Antibody substitutions against a Bacteroides DUF4248 domain-containing protein

The binder, an antibody Fv, covers a largely helical surface of a DUF4248 domain-containing protein from Bacteroides, together with loops at both ends of the target chain. The surface mixes aromatic, aliphatic, polar and charged side chains. All structures and binding outcomes here are computed predictions, not experimental measurements.

Target sequence: MEEKFKPKSYSKTELSRKYNPHLCDRSAQRTLMKWIEHNKELSEQLICTGFSKMDRLFTPRQVQLIVSFLGEP

Starting design: VH: QVQLVQSGAEMKKPGSSVKVSCKASGGTYRYYRIDWVRQAPGQGLEWMGGIFVEVDLTKYAEKFQGRLTITADRATNTAYMELSSLRFEDTAIYYCARTDFKKPFVRILRYWGQGTLVTVSS VL: DIVMTQSPLSLPVTPGEPASISCRSNQSLFFINGLSMLNWYLQRPGQSPQVLIYFASNRFPGVPDRFSGSGSGTDFTLKISRVEAEDVGVYYCMQTLDFSYTFGPGTKVDIK

Here is the predicted structure of the unmutated complex.
Amino acid sequence: MEEKFKPKSYSKTELSRKYNPHLCDRSAQRTLMKWIEHNKELSEQLICTGFSKMDRLFTPRQVQLIVSFLGEP
Amino acid sequence: QVQLVQSGAEMKKPGSSVKVSCKASGGTYRYYRIDWVRQAPGQGLEWMGGIFVEVDLTKYAEKFQGRLTITADRATNTAYMELSSLRFEDTAIYYCARTDFKKPFVRILRYWGQGTLVTVSS
Amino acid sequence: DIVMTQSPLSLPVTPGEPASISCRSNQSLFFINGLSMLNWYLQRPGQSPQVLIYFASNRFPGVPDRFSGSGSGTDFTLKISRVEAEDVGVYYCMQTLDFSYTFGPGTKVDIK
């Protein structure tokens, strides 16, 4: 049974693990960032929120954008 | 289950606008998209555009850019399309369709409204 | 612009016989997730469309197993192993590679 997803702030690690629970932290993060970067419109929307690749957290709005474009983990 | 109910048929003159509503019942999932797809008489399906309701972001087919506006009202679970500067070739059945993004990358027009006939004639 | 084509555009069938519908894209529909971003829909006469297949080969829940999808990249096929009377209608492929979707022109399946 999948855990019910809640729109809140997540660390990159936490959200990455929800999308790829069978990968190690580094691989899960790399994969999620690859998916985000592949989607030009999602990337542009995230930049508009102030997102930086150096950030360790996604804000609730950034999580809403990611989930809206990629689907719920 | 989600049901989509659209507003009734419209008779319009060239140069006018039409606004079609699409009300959802039974849907509580928040990460969803509403798309508009039309079908001219005897023709195939044509995607027009869609809205990511949670984040209020729209996407339009290039053909309709500038004359199509898609909006959503989360309080009433209703999406709208408005098509302006109507032409005879805009005569079609207009469908709304809903995608719930419950799994990564699954992009399915799962729920469809009953269609709204818009007739453009002099 | 992604252009979708289908063949044949009209497919008369005898009930109980197999049917096969081709869909082609002018661009690869492989997405970064390793899957082909292609759906199949059926529109029965007088009805709204309904989904049959997603990711080129996955049957949507409740779709009879006589429907199967195959192919990847640019070339896709929908097969009906034994056509039934309720399978009459127009079959559309649709690319979902980006959020600017494109339907194929449709294949009308009809009883001859």

Numbering is sequential along each chain. Each round modifies the incumbent, the best design so far.

Round 1. Once heavy-chain Arg30Glu, Leu57Tyr and Lys59Gln are made, the predicted interaction is about as strong as before. In CDR-H2, Tyr57 keeps leucine's contacts with target Gln45 and Phe69 and also reaches Glu41, while Gln59 gives up the salt bridge to that glutamate. Heavy-chain Glu30 only grazes target Pro7. Added packing may offset the losses. The starting design remains the incumbent.

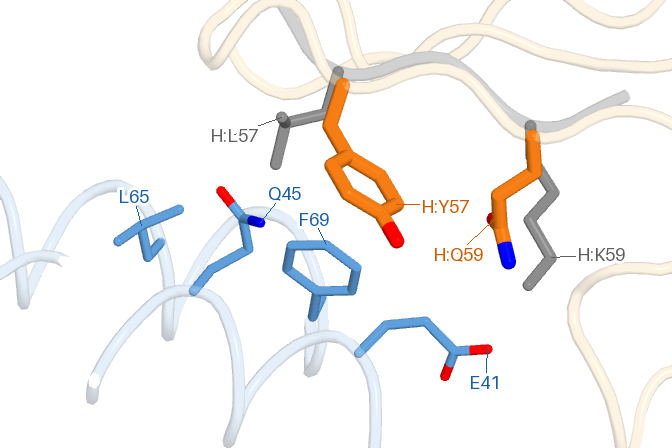
Heavy-chain Leu57Tyr and Lys59Gln near target Glu41, Gln45 and Phe69, with old side chains gray, new ones orange and target residues blue. Throughout, dashed lines are the polar contacts of just the one model drawn; the discussion ignores those that don't recur across predictions.

Round 2. The verdict on heavy-chain Tyr31His and Phe105Leu with light-chain Phe31Val is greatly reduced predicted binding. In CDR-H1, histidine keeps target Val67 but loses Phe5. In CDR-H3, leucine keeps target Trp35 and the backbone hydrogen bond to Leu70, but no longer rests against Leu70. The light-chain valine loses target His38. Shrinking three aromatics together probably leaves the interface underfilled. The incumbent stays.

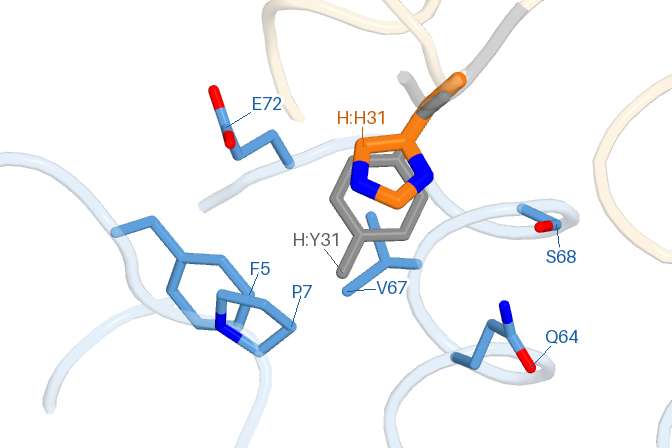
Heavy-chain Tyr31His near target Phe5 and Val67.

Round 3. With heavy-chain Glu54Tyr and Leu57Val and light-chain Thr96Asp, the binder is predicted to bind less tightly. In CDR-H2, Tyr54 still lies against target Gln64 but lacks glutamate's hydrogen bond, a plausible cost. Valine keeps target Gln45 and Phe69 and adds Glu41, while light-chain position 96 has no stable contact before or after. Nothing is kept.

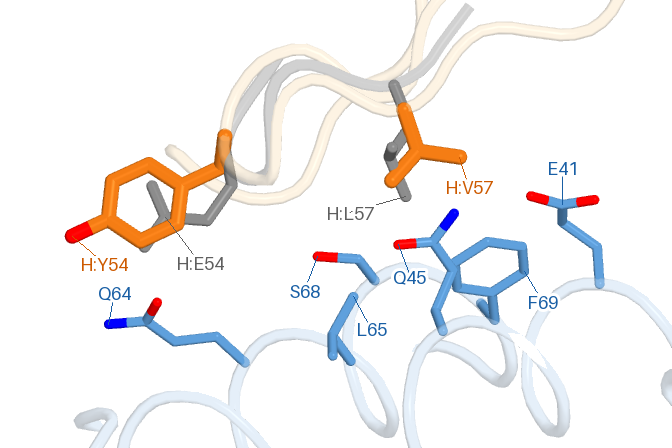
Heavy-chain Leu57Val and Glu54Tyr near target Gln45, Gln64 and Phe69.

Round 4. Heavy-chain Leu57Ile, Phe101Gly and Ile108Pro, applied to the incumbent, yield a looser predicted binder. Isoleucine at 57 trades target Phe69 for Leu65. Target Glu72 loses both its backbone pairing with heavy-chain position 101 and its hydrogen bond from heavy-chain Tyr29. Although position 108 makes no lasting contact, a rigid proline there and a flexible glycine at 101 may reshape CDR-H3. The incumbent stands.

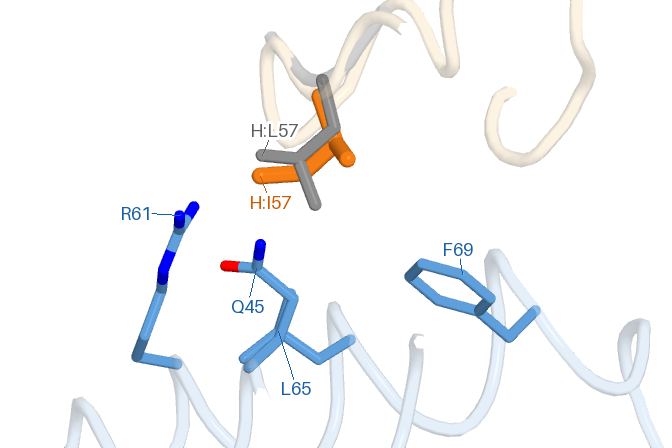
Heavy-chain Leu57Ile near target Gln45, Leu65 and Phe69.

Round 5. Heavy-chain Arg30Asp and Phe105Tyr with light-chain Ile32Lys, compared with the incumbent, produce far looser predicted binding. The complex cannot be placed reliably, so the new contacts are unknown. The light-chain isoleucine lies against target Lys34 and His38, where lysine could meet repulsion, and tyrosine's hydroxyl may fit poorly beside target Trp35 and Leu70. All are discarded.

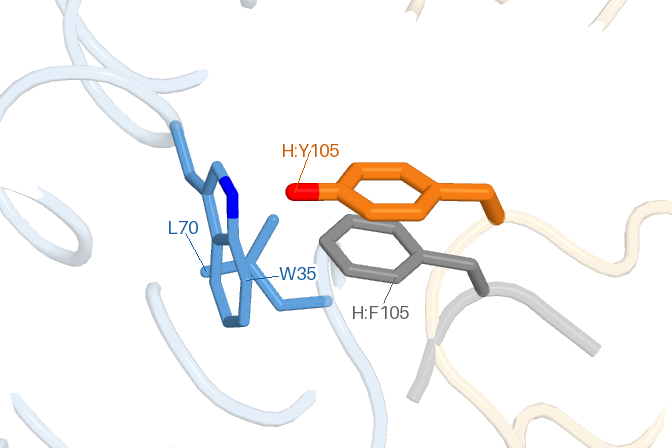
Heavy-chain Phe105Tyr with target Trp35 and Leu70.

Round 6. Once heavy-chain Tyr29Ser and Arg110Glu and light-chain Phe31Tyr are made, the predicted interaction is strengthened. Serine surrenders tyrosine's hydrogen bond to target Glu72, but heavy-chain Tyr31 now settles against target Ser68 and Glu72, and heavy-chain Phe101 against target Gly71. The smaller CDR-H1 residue may let these rings seat better. The light-chain tyrosine keeps target His38, and heavy-chain position 110 stays out of contact. No single substitution can be credited, and all three enter the new incumbent.

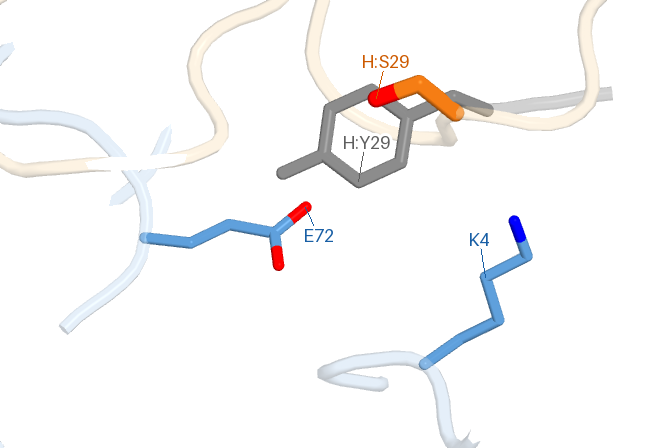
Heavy-chain Tyr29Ser near target Lys4 and Glu72.

Round 7. The verdict on heavy-chain Leu57Ala, Phe101Trp and Pro104Thr is sharply reduced predicted binding. Alanine keeps target Phe69 but falls short of Gln45. Tryptophan, perhaps too bulky, loses target Gly71 and the backbone pairing with Glu72. Threonine hydrogen-bonds to that backbone instead, but forfeits proline's packing against target Glu72 and Pro73. The incumbent is unchanged.

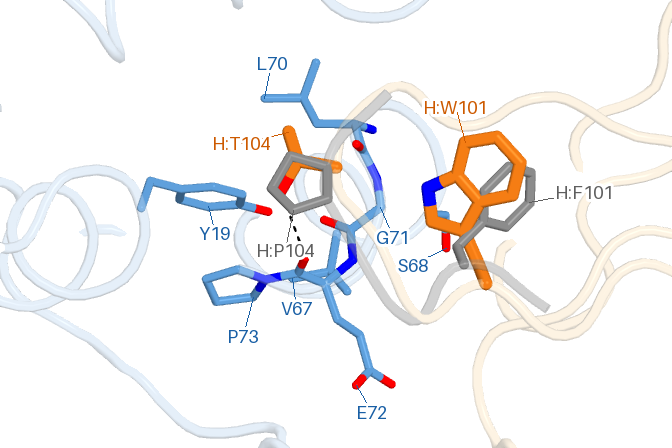
Heavy-chain Pro104Thr and Phe101Trp near target Tyr19, Gly71, Glu72 and Pro73.

Round 8. With heavy-chain Arg30Glu, Phe52Leu and Arg107Gln, the binder is expected to bind less tightly. Glutamate loses target Pro7, and position 107 still only brushes target Phe69. In CDR-H2, leucine meets target Ser68 and Phe69 as phenylalanine does, but may fit them less well than a flat ring. The contacts alone do not settle the cause. Nothing carries forward.

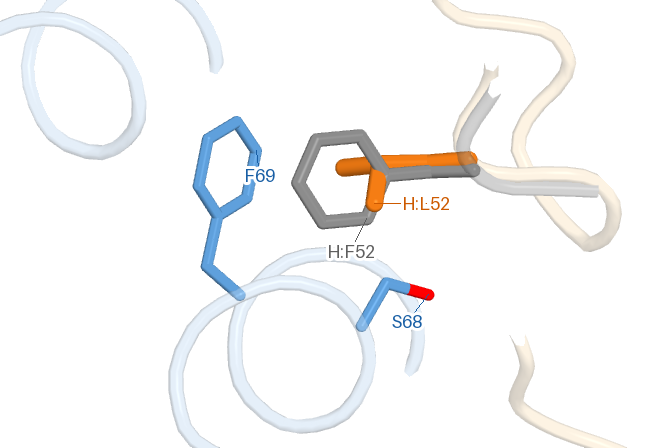
Heavy-chain Phe52Leu near target Ser68 and Phe69.

Round 9. Heavy-chain Ser29Tyr, Glu54Tyr and Phe101Gly, applied together, yield a looser modelled binder. The restored Tyr29 hydrogen-bonds to target Glu2, while Tyr54 again lacks the bond to target Gln64. Glycine keeps the backbone pairing with target Glu72 but loses Gly71. Heavy-chain Tyr31 and Val55 both leave target Ser68, suggesting poorer seating on that helix. The incumbent holds.

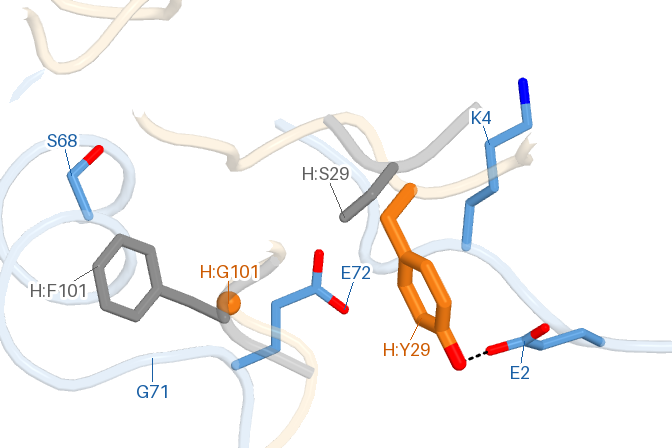
Heavy-chain Phe101Gly and Ser29Tyr near target Glu2, Gly71 and Glu72.

Round 10. Heavy-chain Ser29Met, Phe101Leu and Phe105Pro produce much looser predicted binding than the incumbent. No dependable arrangement of the complex emerges. Proline lacks a backbone amide hydrogen and an aromatic ring, so it could break both the pairing with target Leu70 and the contact with Trp35, though the other substitutions may contribute. The set is dropped.

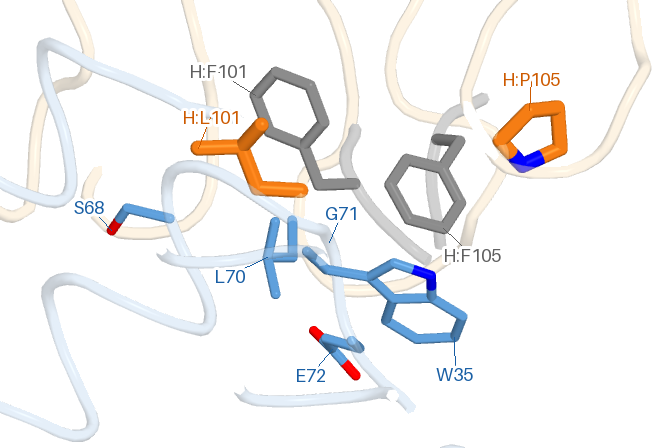
Heavy-chain Phe101Leu and Phe105Pro, laid onto the earlier design's pose, with target Trp35, Leu70 and Glu72.

Round 11. Once heavy-chain Ser29Gly and Arg30Asn and light-chain Phe99Leu are made, the predicted interaction is severely undermined. Glycine makes no stable contact, and asparagine only skims target Pro7, where arginine packs. The CDR-L3 leucine still meets target Phe69, but heavy-chain Phe52 no longer does. The two binder rings may work together to enclose that target residue. The incumbent stays.

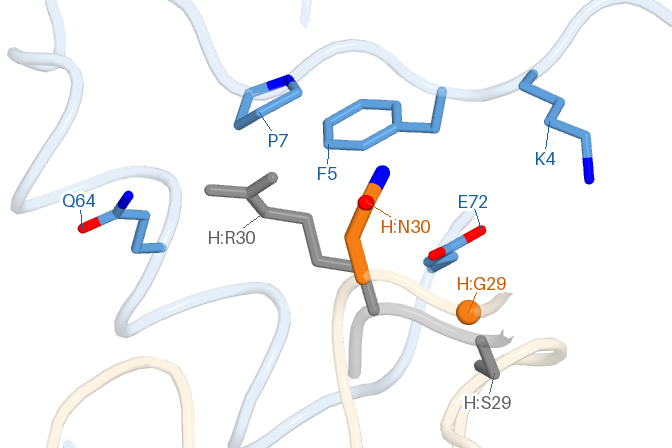
Heavy-chain Arg30Asn and Ser29Gly near target Lys4, Pro7 and Glu72.

Round 12. The verdict on heavy-chain Ser29Gly, Leu57Ile and Phe101Met is improved predicted binding. Isoleucine preserves the contacts with target Gln45 and Phe69, and methionine preserves both the Gly71 contact and the Glu72 backbone pairing. The visible gain is a salt bridge from heavy-chain Arg30 to target Glu3. Glycine, itself out of contact, may let CDR-H1 adjust, although its effect is not isolated. This design becomes the incumbent.

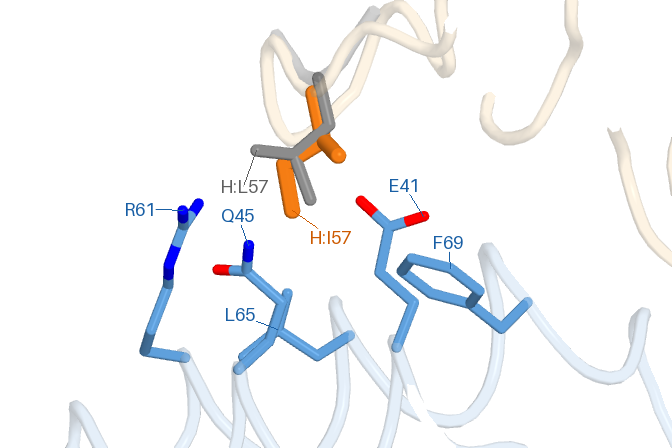
Heavy-chain Leu57Ile near target Gln45 and Phe69.

Round 13. With heavy-chain Arg30Thr and Met101Gly and light-chain Met37Phe, the binder is predicted to bind about as tightly. Threonine loses target Glu3 and Pro7, while glycine loses Gly71 but retains the Glu72 backbone pairing. Light-chain position 37 remains out of contact. Gains elsewhere may compensate, including heavy-chain Phe105 against target Leu70 and a hydrogen bond from light-chain Tyr31 to the backbone of target Trp35. The incumbent is retained.

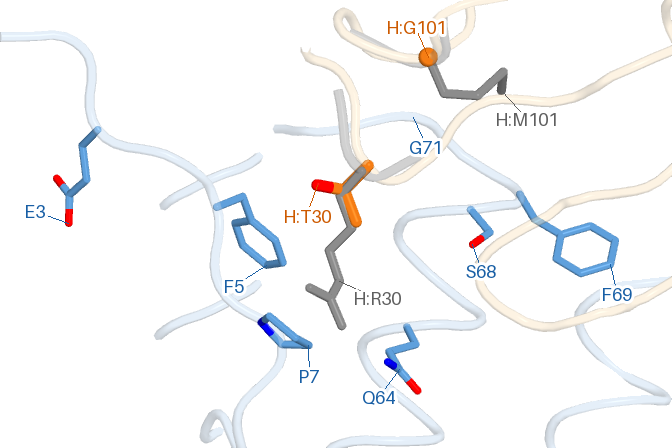
Heavy-chain Met101Gly and Arg30Thr near target Glu3, Pro7 and Gly71.

Round 14. Heavy-chain Met101Asn, Lys103Ala and Pro104Phe, applied to the incumbent, yield a far looser predicted binder. Asparagine keeps methionine's contacts and adds a hydrogen bond to the backbone of target Ser68, while position 103 stays marginal. Phenylalanine keeps target Tyr19 but exchanges Glu72 and Pro73 for Trp35. As round 7 also suggests, proline may shape CDR-H3 around the target's tail. None is adopted.

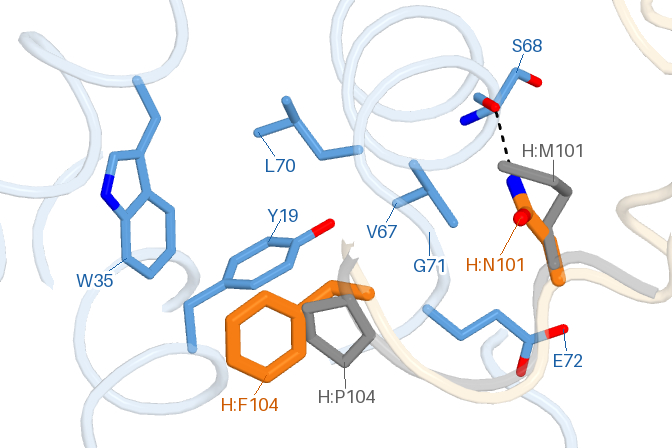
Heavy-chain Met101Asn and Pro104Phe near target Tyr19, Trp35, Ser68 and Glu72.

Round 15. Heavy-chain Tyr31Arg, Phe52Ile and Ile57Val, set against the incumbent, produce looser computed binding. Arginine forms salt bridges with target Glu3 and Glu72 and keeps the hydrogen bond to the Phe5 backbone, but loses tyrosine's packing against Phe5, Gln64 and Ser68. The smaller CDR-H2 residues keep their partners. The charge pairs apparently fail to repay the lost packing. The incumbent stands.

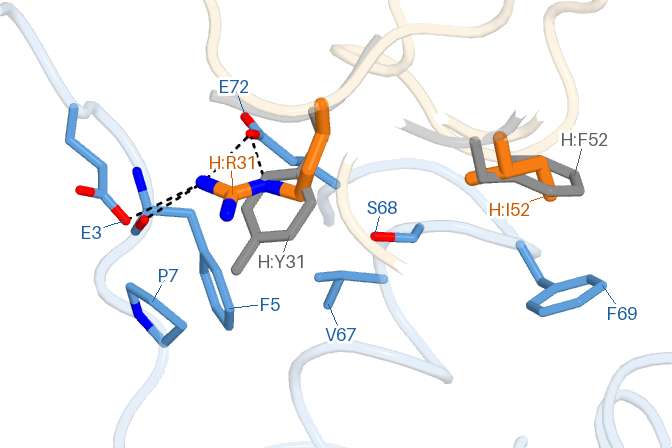
Heavy-chain Tyr31Arg and Phe52Ile near target Glu3, Phe5, Phe69 and Glu72.

Round 16. Once heavy-chain Arg30Tyr, Tyr31Leu and Ile57Lys are made, the modelled interaction is greatly undermined. The salt bridge to target Glu3 disappears, and leucine retains only Val67 among Tyr31's target partners. Lysine hydrogen-bonds to target Gln45 but leaves Phe69 and brings positive charge near Arg61, which loses its bond to the heavy-chain Val55 backbone. Repulsion and lost packing probably combine. Nothing is kept.

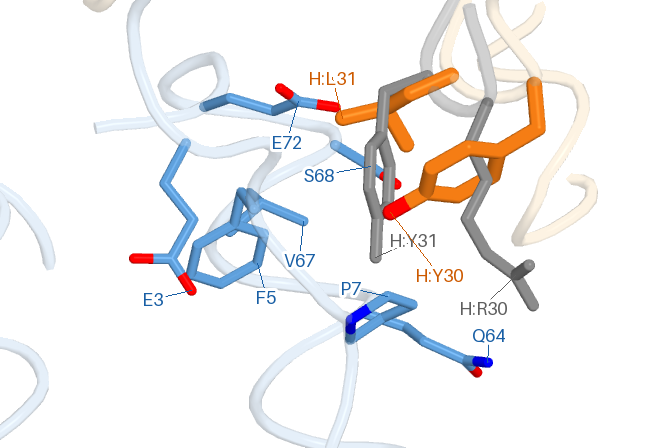
Heavy-chain Tyr31Leu and Arg30Tyr near target Glu3, Phe5 and Val67.

Round 17. The verdict on heavy-chain Phe52Ile and Lys103Thr with light-chain Phe99Ile is reduced predicted binding. Heavy-chain Ile52 keeps target Ser68 and Phe69, and threonine, like lysine, only grazes the target's tail. The light-chain isoleucine leaves target Phe69 for Glu41, and the hydrogen bond to target Arg61 is again lost. Branched side chains seem poor replacements for the rings around target Phe69. The incumbent remains.

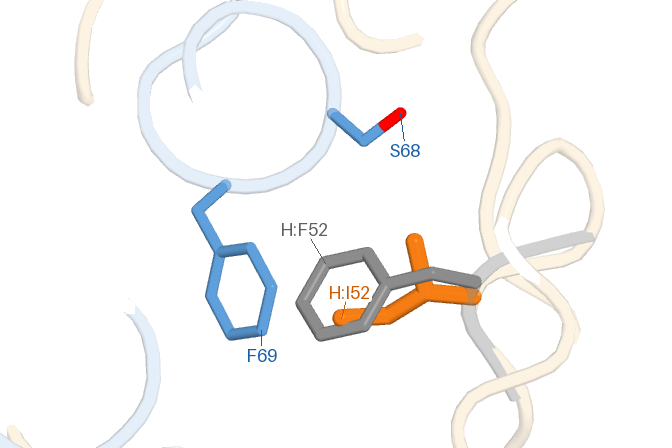
Heavy-chain Phe52Ile near target Ser68 and Phe69.

Round 18. With heavy-chain Tyr31Arg, Lys103Glu and Phe105Leu, the binder is predicted to bind less tightly. Arginine forms a salt bridge with target Glu72 but loses Phe5, Gln64 and Ser68. Glu103 stays peripheral, and leucine keeps target Trp35 and the Leu70 backbone bond. Heavy-chain Arg30 loses target Glu3 and Pro7, and heavy-chain Glu54 its bond to target Gln64, suggesting that the disturbance spreads. The set is discarded.

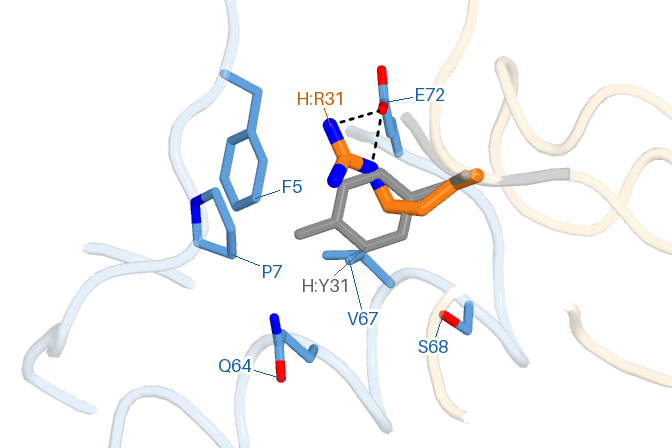
Heavy-chain Tyr31Arg near target Phe5, Val67 and Glu72.

The best design comes from round 12 and has a confidently modelled interface. It carries heavy-chain Tyr29Gly, Leu57Ile, Phe101Met and Arg110Glu with light-chain Phe31Tyr, and is predicted to bind better than the start.

Final design: VH: QVQLVQSGAEMKKPGSSVKVSCKASGGTGRYYRIDWVRQAPGQGLEWMGGIFVEVDITKYAEKFQGRLTITADRATNTAYMELSSLRFEDTAIYYCARTDMKKPFVRILEYWGQGTLVTVSS VL: DIVMTQSPLSLPVTPGEPASISCRSNQSLFYINGLSMLNWYLQRPGQSPQVLIYFASNRFPGVPDRFSGSGSGTDFTLKISRVEAEDVGVYYCMQTLDFSYTFGPGTKVDIK

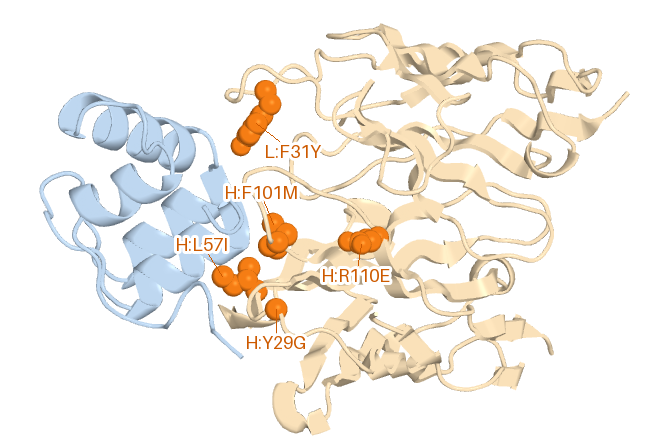
The final complex, with the target pale blue, the binder pale orange and side chains that differ from the start as orange spheres.

Because every round changes several residues, the preferences at single positions are inferences. The predictions favor aromatic packing: tyrosine at heavy-chain 31 across target Phe5, Gln64, Val67, Ser68 and Glu72, phenylalanines at heavy-chain 52 and light-chain 99 around target Phe69, and phenylalanine at heavy-chain 105 against target Trp35. They also favor a CDR-H3 that retains Pro104 and pairs its backbone with target Leu70 and Glu72. In CDR-H2, Glu54 supplies a hydrogen bond to target Gln64 and the untested Val55 rests on the same helix, while light-chain Tyr31 and Ile32 cover target His38.

Elsewhere in the heavy chain, the predictions favor a small residue at 29, leucine or isoleucine at 57, and a residue such as methionine at 101 that preserves the backbone pairing. The salt bridges from heavy-chain Arg30 and Lys59 appear replaceable when other contacts compensate. The predictions argue against shrinking the central aromatics, trading their packing for charge, adding or removing proline in CDR-H3, and placing lysine near target Arg61 or, less certainly, target Lys34.